The surface our binder covers is a helical face with a short strand beside it, where oily side chains sit among charged ones. It belongs to the putative pre-16S rRNA nuclease of Limosilactobacillus reuteri, an enzyme of a family thought to help mature ribosomal RNA. The binder is a nanobody, a single antibody domain that reaches out with three loops, CDR1 to CDR3. Here are the two chains, each numbered sequentially from its first residue.

Target sequence: MRLMGLDVGSKTVGISVSDPLGWTAQAVEIIPIDEENEIFGIDRVAELVKKEQVAGFVIGLPKNMNNTEGPRVEASQHYGKLLQQRFPDIPIDFQDERLTTVEAHRMLVEEADISRAKQKKVIDEVAATFILQSYLDRHGRLVNKLK

Starting nanobody: QVQLVESGGGLVQPGGSLRLSCAASGSIARINTRGWYRQAPGKQRELVAHIFSSGSTNYADSVKGRFTISRDNAKNTVYLQMNSLKPEDTAVYYCNEKSLTFSPGGRVRATVSSSWGQGTQVTVSS

Modelled complex:
Amino acid sequence: MRLMGLDVGSKTVGISVSDPLGWTAQAVEIIPIDEENEIFGIDRVAELVKKEQVAGFVIGLPKNMNNTEGPRVEASQHYGKLLQQRFPDIPIDFQDERLTTVEAHRMLVEEADISRAKQKKVIDEVAATFILQSYLDRHGRLVNKLK
Amino acid sequence: QVQLVESGGGLVQPGGSLRLSCAASGSIARINTRGWYRQAPGKQRELVAHIFSSGSTNYADSVKGRFTISRDNAKNTVYLQMNSLKPEDTAVYYCNEKSLTFSPGGRVRATVSSSWGQGTQVTVSS
């Protein structure tokens, strides 16, 4: 069984999964959505939940750097409610994204030497992965579900 | 696979100082950051500081101005200088290497993983 990490945006949801032992996070998919028209891609998430045998959801909270909550936090929480409705037996936890966003950007710029033109695309592809790995590194409460 | 070995923990009075060391050996990831996490009894593990190969650093708010992370690339060793220690700093301190790899193929798949040392105890008490 695995954890699923989610990076909820207005036009996409980034998906990652842990290994069964909770040591690593791997990027899986970027699901196109349309938040304005209430198309959230929940059916596609359901397919991935079955395929990966997901035991828990970890949703990033994009708080402002001053620790306040903006409209993107509310959107992420709303997505959590949609997942709770669709998967009542799968627990959900949230992960503060502030430091993971800075870490992802710096790893891509400083260590991977990725050009500015490519950074946005690569960051979008790995954001959910950094969210999930940060959660695993902190031993978030859902890690117990992997055993 | 990288192997990480911490040293330098111990018992110190409030206001004292300690310097932690973390030596890395084995298969070091090409794209990596090094850092220190800590875990106090009954609490979740938390980030203390991390450092990139360029020398750029980040710190948890609770340690800014008191702790300094540094890196000696020639020795593959990361240090944490802890000054003005408080009882709240009492914890097991873990060295970490976080790595990012991209799998080959038609679709790029990123993997993020962590490697950990065994931990070293830091106790700050009067």
């Amino acid at each position: 069984m695995r954890l699923m990490g989610l990076d909820v945006g207005s036009k996409t949801v980034g998906i990652s999964v842990s290994d069964p032992l909770g040591w690593t996070a791997q990027a899986v998919e970027i699901i196109p959505i349309d938040e304005e028209n209430e198309i959230f891609g929940i059916d596609r998430v359901a397919e991935l939940v079955k395929k990966e045998q997901v035991a828990g959801f970890v949703i990033g909270l994009p708080k402002n750097m001053n620790n306040t909550e903006g409209p993107r936090v509310e959107a992420s929480q709303h997505y959590g409610k949609l997942l709770q409705q669709r998967f009542p037996d799968i627990p959900i936890d949230f992960q503060d994204e502030r430091l993971t966003t800075v870490e992802a950007h710096r790893m891509l710029v400083e260590e991977a030497d990725i050009s500015r033109a490519k950074q946005k695309k690569v960051i979008d592809e790995v954001a959910a992965t950094f969210i999930l790995q940060s959660y695993l590194d902190r031993h978030g409460r859902l890690v117990n579900k992997l055993k | 696979q990288v192997q990480l070995v911490e040293s330098g923990g111990g018992l110190v009075q409030p206001g004292g100082s300690l310097r932690l060391s973390c030596a890395a050996s084995g298969s070091i990831a090409r794209i990596n950051t090094r850092g220190w996490y800590r875990q106090a009894p009954g609490k979740q593990r938390e980030l203390v500081a991390h450092i990139f190969s360029s020398g750029s650093t980040n710190y948890a708010d609770s340690v800014k101005g008191r702790f300094t992370i540094s890196r000696d690339n020639a020795k593959n060793t990361v240090y944490l200088q802890m000054n003005s220690l408080k009882p709240e700093d009492t914890a097991v301190y873990y060295c970490n290497e976080k790595s990012l790899t991209f799998s080959p193929g038609g679709r790029v798949r990123a993997t993020v993983s962590s490697s950990w040392g065994q931990g070293t105890q830091v106790t700050v008490s009067s």

Every structure and every binding outcome in this talk was computed by a prediction model; none was measured.

In the starting model, CDR3 did much of the work. The binder's Leu100 and Phe102 lay on the target's Leu108, Val122 and Phe130. Its Lys98 formed salt bridges with the target's Glu103 and Asp137, and the backbones of its Ala110 and Val112 paired with the target's strand at Ala27 and Ala25. CDR1 and CDR2 covered the helix around the target's Met107. As we go, try guessing each verdict before you hear it.

## Trial 1: positions 31, 33 and 52

The mutations were p.Ile31Phe and p.Thr33Val in CDR1, and p.Phe52Trp in CDR2. Ile31 had rested on the target's Glu111 and Ala112, Thr33 on Met107, and Phe52 on Arg106 and Met107.

After these mutations, the binder was predicted to hold on to the target more tightly than the starting design did, so all three were carried forward. The modelled pose shifted. Phe31 now met the target's Met107, Glu110 and Glu111, and Trp52 covered Thr100, Glu103, Met107 and Phe130, while Val33 only grazed Phe130. The broader aromatic surface at 52 may have helped, but the three shares can't be separated.

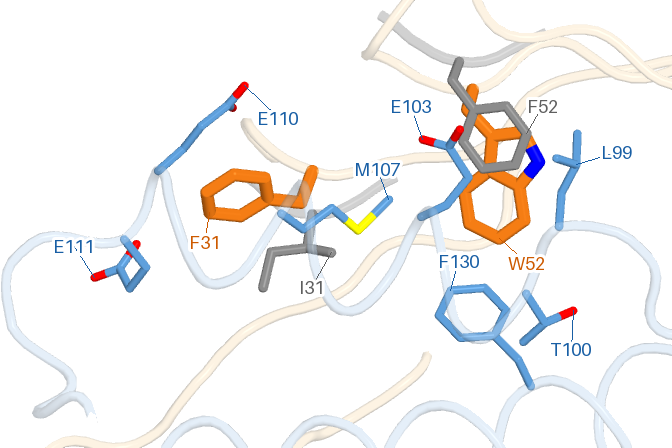
p.Phe52Trp and p.Ile31Phe near the target's Met107, Glu111 and Phe130, with the old side chains in gray, the new ones in orange and the target's residues in blue; the old binder is laid onto the new pose. Each close-up shows one of several predicted models, with close polar atoms joined by dashes; the discussion ignores those that don't recur across predictions.

## Trial 2: positions 30, 32 and 114

Next came p.Arg30Glu and p.Asn32Arg in CDR1, with p.Ser114Gln in CDR3. Arg30 had hydrogen-bonded to the backbone of the target's Glu110, Asn32 had just brushed Met107, and Ser114 had touched Gln133 and hydrogen-bonded to Asp137.

The trio likely made a far looser binder than the best design so far, which stayed in place. The model found no placement it could trust, so there are no new contacts to read. One plausible factor is charge: Glu30 would have put a negative group near the target's acidic Glu110 and Glu111.

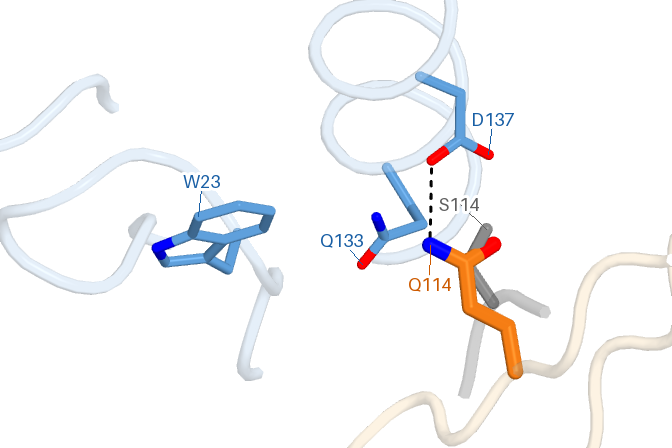
p.Ser114Gln beside the target's Gln133 and Asp137.

## Trial 3: positions 30 and 106

This trial paired p.Arg30Lys in CDR1 with p.Gly106Val in CDR3. Arg30 still held the backbone of the target's Glu110, and Gly106 made a hydrogen bond to Lys118 through its own backbone.

Logged against the best design so far, the pair was predicted to be equivalent, and it was not carried forward. Lys30 made no lasting contact with the target, while Val106 kept the backbone bond to Lys118. Lysine preserves the positive charge, which may be why losing the Arg30 contact cost so little.

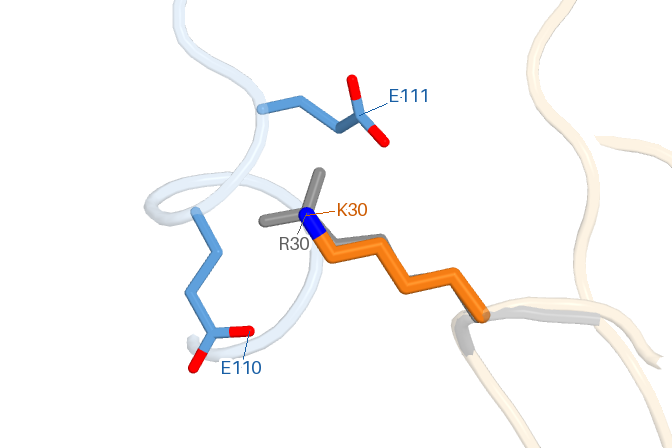
p.Arg30Lys near the target's Glu110 and Glu111.

## Trial 4: positions 100 and 102

Both mutations fell in CDR3: p.Leu100Gln and p.Phe102Leu. Leu100 had lain against the target's Met107, Val126 and Phe130, and Phe102 against Leu108, Glu111, Ile114 and Val122.

Together they were likely a setback, and the best design so far stood. Gln100 kept only Phe130, and Leu102 only Val122. A polar side chain at 100 and a smaller one at 102 probably both suited this oily patch less well, though the trial can't say which mattered more.

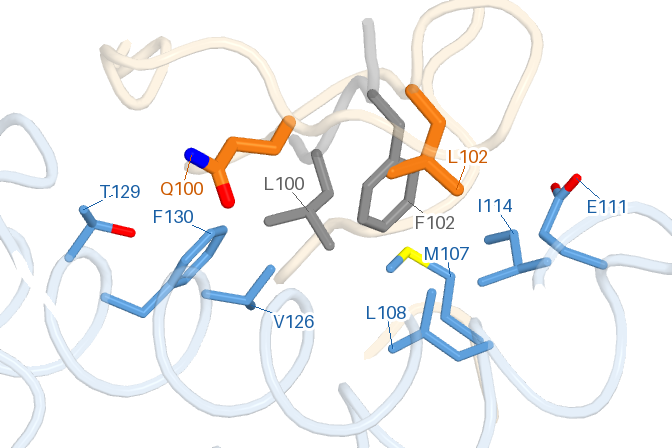
p.Leu100Gln and p.Phe102Leu around the target's Met107, Leu108, Val122-side neighbor Val126 and Phe130.

## Trial 5: positions 32 and 108

Here p.Asn32Trp in CDR1 was joined by p.Val108Leu in CDR3. Asn32 had only brushed the target's Met107, whereas Val108 had sat on Ile114 and Val122.

With both mutations made, recognition of the target was expected to deteriorate badly, and neither was kept. The model gave no dependable pose, so the contacts can't tell us why, or which mutation was responsible.

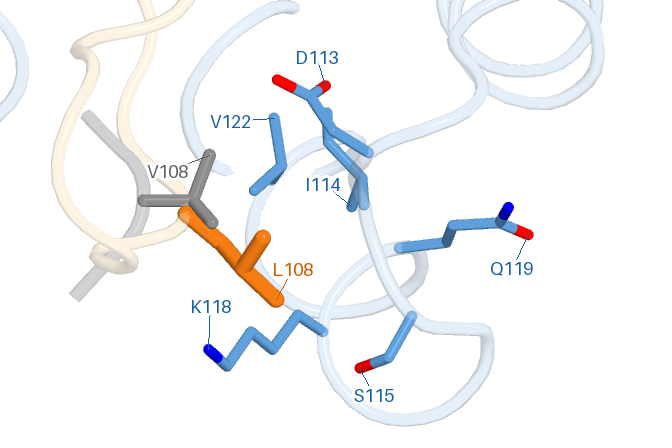
p.Val108Leu near the target's Ile114, Lys118 and Val122, with the variant laid onto the earlier design's pose.

## Trial 6: positions 32, 52 and 108

The mutations were p.Asn32Tyr in CDR1, p.Trp52Thr in CDR2 and p.Val108Glu in CDR3. Asn32 had little contact to lose. Trp52 had covered the target's Thr100, Glu103, Met107 and Phe130, and Val108 had rested on Ile114 and Val122.

The trio left the binder's predicted hold on the target far looser than that of the best design so far, which was retained. Thr52 kept only Glu103. Glu108 gained a salt bridge with the target's Lys118, and Tyr32 still just brushed Met107. The small Thr52 covers much less oily surface than tryptophan, a likely part of the loss.

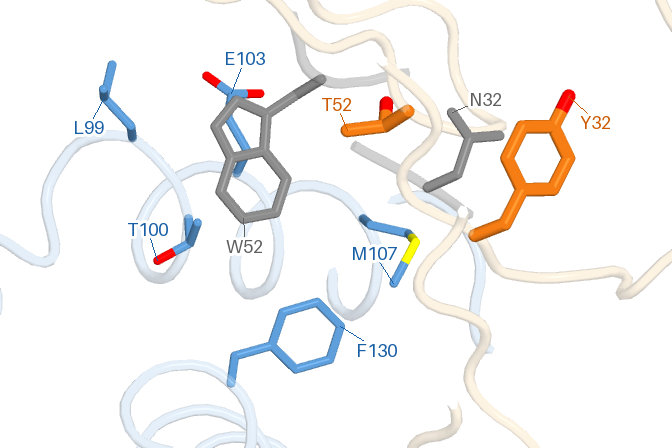
p.Trp52Thr and p.Asn32Tyr near the target's Glu103, Met107 and Phe130.

## Trial 7: positions 102 and 112

Two CDR3 mutations were made, p.Phe102Leu and p.Val112Asn. Phe102 had touched the target's Leu108, Glu111, Ile114 and Val122, and Val112 had lain on Thr129, Phe130 and Gln133.

After the pair, the binder was predicted to hold on to the target more loosely than the best design so far did, and that design was kept. Leu102 retained only Val122, and Asn112 merely grazed Thr24. New contacts appeared elsewhere, including a backbone pairing between the binder's Val108 and the target's Ala27. Polar asparagine was probably a poor stand-in for valine beside Phe130.

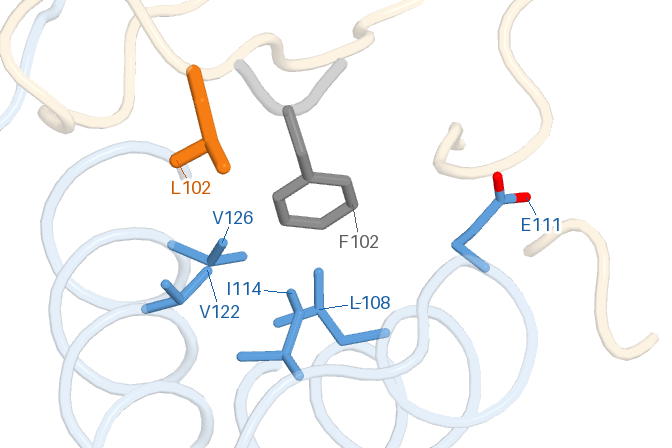
p.Phe102Leu near the target's Leu108, Glu111, Ile114 and Val122.

## Trial 8: positions 30, 58 and 109

This set was p.Arg30Leu in CDR1, p.Asn58Thr in CDR2 and p.Arg109Asp in CDR3. Arg30 had bonded to the backbone of the target's Glu110. Asn58 had skimmed Met65, Arg98 and Leu99, and Arg109 had skimmed Glu125.

The three likely made a far looser binder than the best design so far, so none went forward. Again the model offered no trustworthy placement. Two positive charges facing an acidic stretch of the target were gone, one replaced by a negative charge, and that may have contributed.

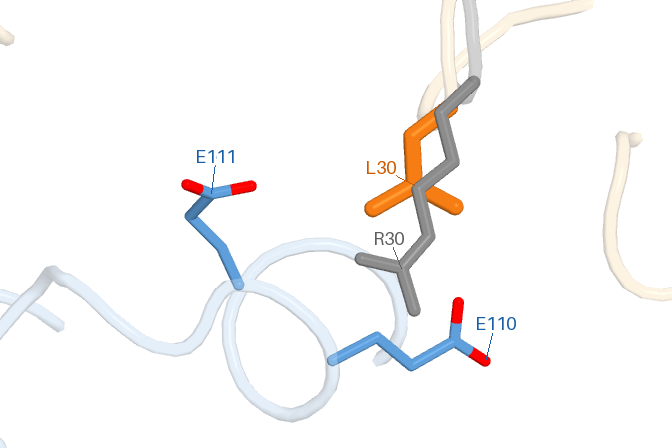
p.Arg30Leu near the target's Glu110 and Glu111, with the variant laid onto the earlier design's pose.

## Trial 9: positions 107 and 112

The CDR3 mutations were p.Arg107Leu and p.Val112Leu. Arg107 had formed a salt bridge with the target's Glu125, although it also sat near the like-charged Lys121. Val112 had lain on Thr129, Phe130 and Gln133.

The log entry against the best design so far was a predicted result far worse, and that design remained. Leu112 touched the same three target residues as before, but Leu107 made no steady contact. Losing the salt bridge may account for some of the drop, though the unchanged contacts at 112 don't clear that mutation.

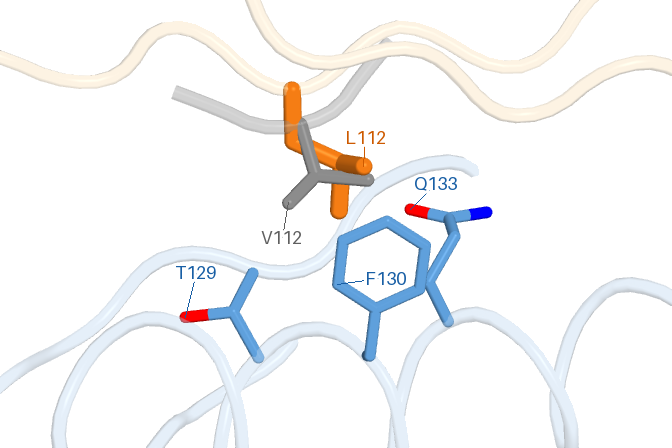
p.Val112Leu against the target's Thr129, Phe130 and Gln133.

## Trial 10: positions 57, 98 and 108

Now p.Thr57Ile in CDR2 was combined with p.Lys98Tyr and p.Val108Met in CDR3. Thr57 had grazed the target's Met65 and Leu99. Lys98 had touched Phe130, Gln133 and Ser134 and formed a salt bridge with Asp137, and Val108 had rested on Ile114 and Val122.

The trio was likely a severe setback, and the best design so far stood. Tyr98 kept Phe130 and Gln133 but had only a hydrogen bond to Asp137. Met108 held the same contacts as valine, and Ile57 held none. Giving up the positive charge opposite Asp137 is a reasonable suspect.

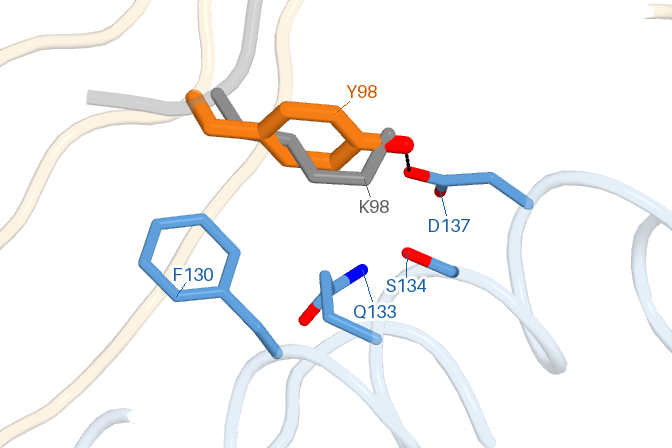
p.Lys98Tyr near the target's Phe130, Gln133, Ser134 and Asp137.

## Trial 11: positions 100 and 110

Two CDR3 mutations came together, p.Leu100Phe and p.Ala110Val. Leu100 had lain on the target's Met107, Val126 and Phe130, while Ala110 had only light contact with Val122, Glu125 and Val126.

With both made, recognition of the target was expected to improve greatly, and the pair was carried forward. Phe100 stayed on the same three residues. Val110 now sat firmly on the three that alanine had skimmed, and its backbone hydrogen-bonded to Glu125. Both new side chains offer more oily surface, which probably suits this patch, but the gain belongs to the pair.

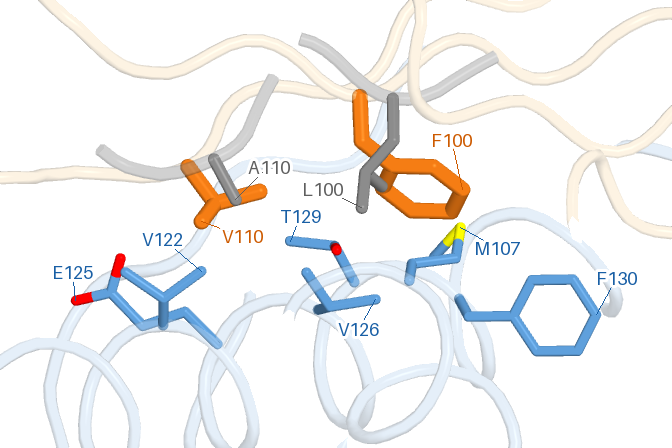
p.Leu100Phe and p.Ala110Val among the target's Met107, Val122, Val126 and Phe130.

## Trial 12: position 52

A single mutation this time: p.Trp52Phe in CDR2. Trp52 had been touching the target's Glu103, Met107 and Phe130.

The change left the binder's predicted hold on the target about as it was, and the best design so far kept its tryptophan. Phe52 held Glu103 and Phe130 but exchanged Met107 for Leu99. Either aromatic ring, it seems, can serve here.

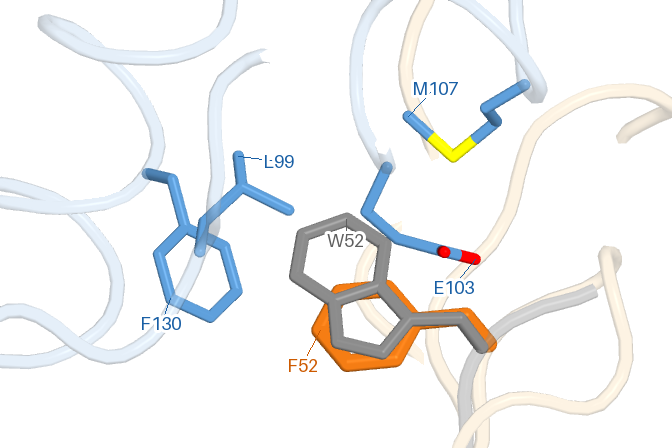
p.Trp52Phe near the target's Leu99, Glu103, Met107 and Phe130.

## Trial 13: positions 56, 96 and 102

The mutations were p.Ser56Ala in CDR2, with p.Asn96Gly and p.Phe102Tyr in CDR3. Ser56 had hydrogen-bonded to the target's Glu103 and Arg106, and Asn96 had brushed Asp137. Phe102 had lain on Leu108, Ile114 and Val122.

After these mutations, the binder was predicted to hold on to the target more loosely than the best design so far, so none was kept. Tyr102 retained its neighbors and even added a hydrogen bond to Glu111. Ala56, however, can't hydrogen-bond through its side chain, and Gly96 lost touch. Those losses may have outweighed the gain.

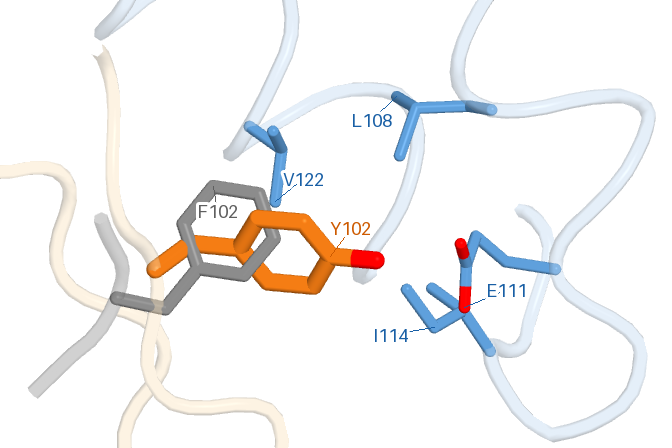
p.Phe102Tyr near the target's Leu108, Glu111, Ile114 and Val122.

## Trial 14: positions 56, 102 and 110

This trial combined p.Ser56Tyr in CDR2 with p.Phe102Leu and p.Val110Leu in CDR3. Ser56 had bonded to the target's Glu103 and Arg106, Phe102 had covered Leu108, Ile114 and Val122, and Val110 had sat on Val122, Glu125 and Val126.

The trio likely made a far looser binder than the best design so far, which stayed. The modelled pose shifted: Tyr56 moved to Leu99, Leu102 to Met107, and Leu110 to Val126 and Thr129. The extra bulk at 56 and 110 may have disturbed the fit, but no single mutation can be blamed.

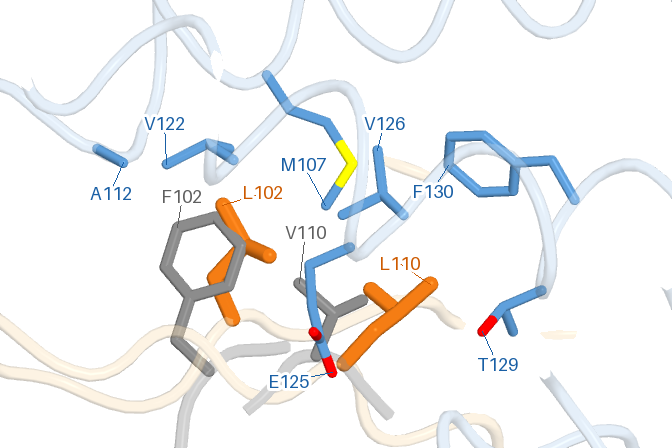
p.Val110Leu and p.Phe102Leu near the target's Met107, Val122, Val126 and Phe130.

## Trial 15: position 108

One mutation in CDR3, p.Val108Leu, was tried on its own. Val108 had rested on the target's Lys118 and Val122, with a backbone hydrogen bond to Lys121.

Logged against the best design so far, it was predicted to be better, and it was carried forward. Curiously, Leu108 itself only skimmed the target's Glu125. Elsewhere, the binder's Asn96 gained a hydrogen bond to Asp137, and Val110 paired backbone to backbone with Ala27. Leucine's own contacts don't explain the gain.

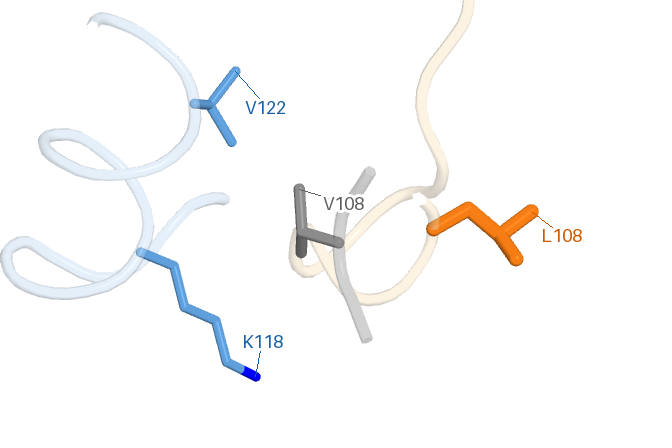
p.Val108Leu near the target's Lys118 and Val122.

## Trial 16: positions 30, 107 and 111

The mutations were p.Arg30Asn in CDR1, with p.Arg107Tyr and p.Thr111Lys in CDR3. Arg30 now formed a salt bridge with the target's Glu111, Arg107 had no steady contact, and Thr111 hydrogen-bonded to Gln26.

The trio was likely a severe setback, and it was not carried forward. Asn30 only grazed Glu111, and neither Tyr107 nor Lys111 made a steady contact. Uncharged asparagine can't replace the salt bridge, which probably cost something.

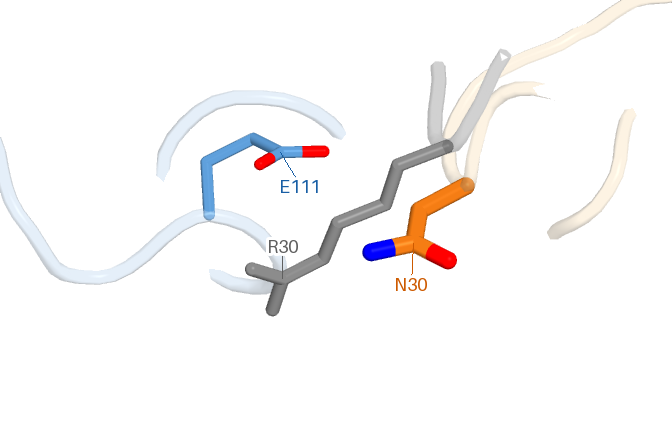
p.Arg30Asn near the target's Glu111.

## What this target wants

The best design overall was therefore the one reached in trial 15, carrying p.Ile31Phe, p.Thr33Val, p.Phe52Trp, p.Leu100Phe, p.Val108Leu and p.Ala110Val. It was predicted to bind far better than the starting design.

Final nanobody: QVQLVESGGGLVQPGGSLRLSCAASGSIARFNVRGWYRQAPGKQRELVAHIWSSGSTNYADSVKGRFTISRDNAKNTVYLQMNSLKPEDTAVYYCNEKSFTFSPGGRLRVTVSSSWGQGTQVTVSS

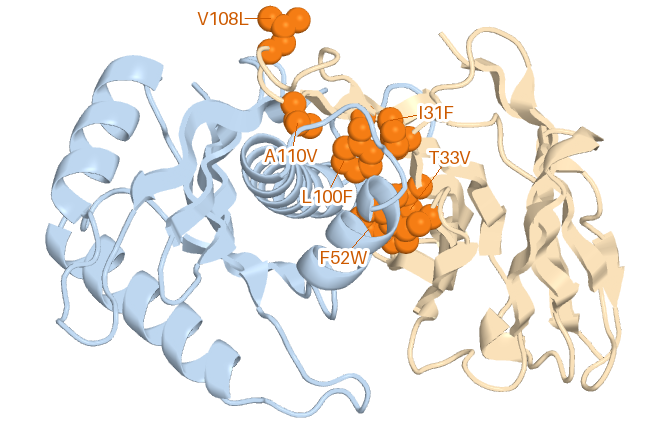
The whole modelled complex, with the target in pale blue, the binder in pale orange and the side chains that differ from the start as orange spheres.

The predictions favor an oily center. At binder position 52, an aromatic ring suits the target's Glu103 and Phe130; tryptophan and phenylalanine ranked alike, while threonine appeared only in a trio that fell far behind. Position 100 seems to want a large oily side chain against Met107, Val126 and Phe130, and glutamine is best avoided. Phenylalanine at 102 looks worth keeping: leucine lost ground in three combinations and tyrosine in one, though never alone.

Along the target's strand, valine is favored at 110 and 112. Alternatives at 112, and leucine at 110, did worse, always in company. Leucine at 108 helped when tested alone in the later design, yet it had failed earlier beside p.Asn32Trp, so its value may depend on its surroundings.

Around that center, charge and polarity matter. The predictions favor a positive side chain at 30, facing Glu110 and Glu111, and lysine at 98, facing Asp137. Serine at 56 and threonine at 111 offer useful hydrogen bonds. Asparagine at 32 is best left alone, since arginine, tryptophan and tyrosine all came with large predicted losses, though again never by themselves. In short, the model rewards oily bulk in the middle, positive charge opposite the acidic residues, and restraint where the fit already looks good.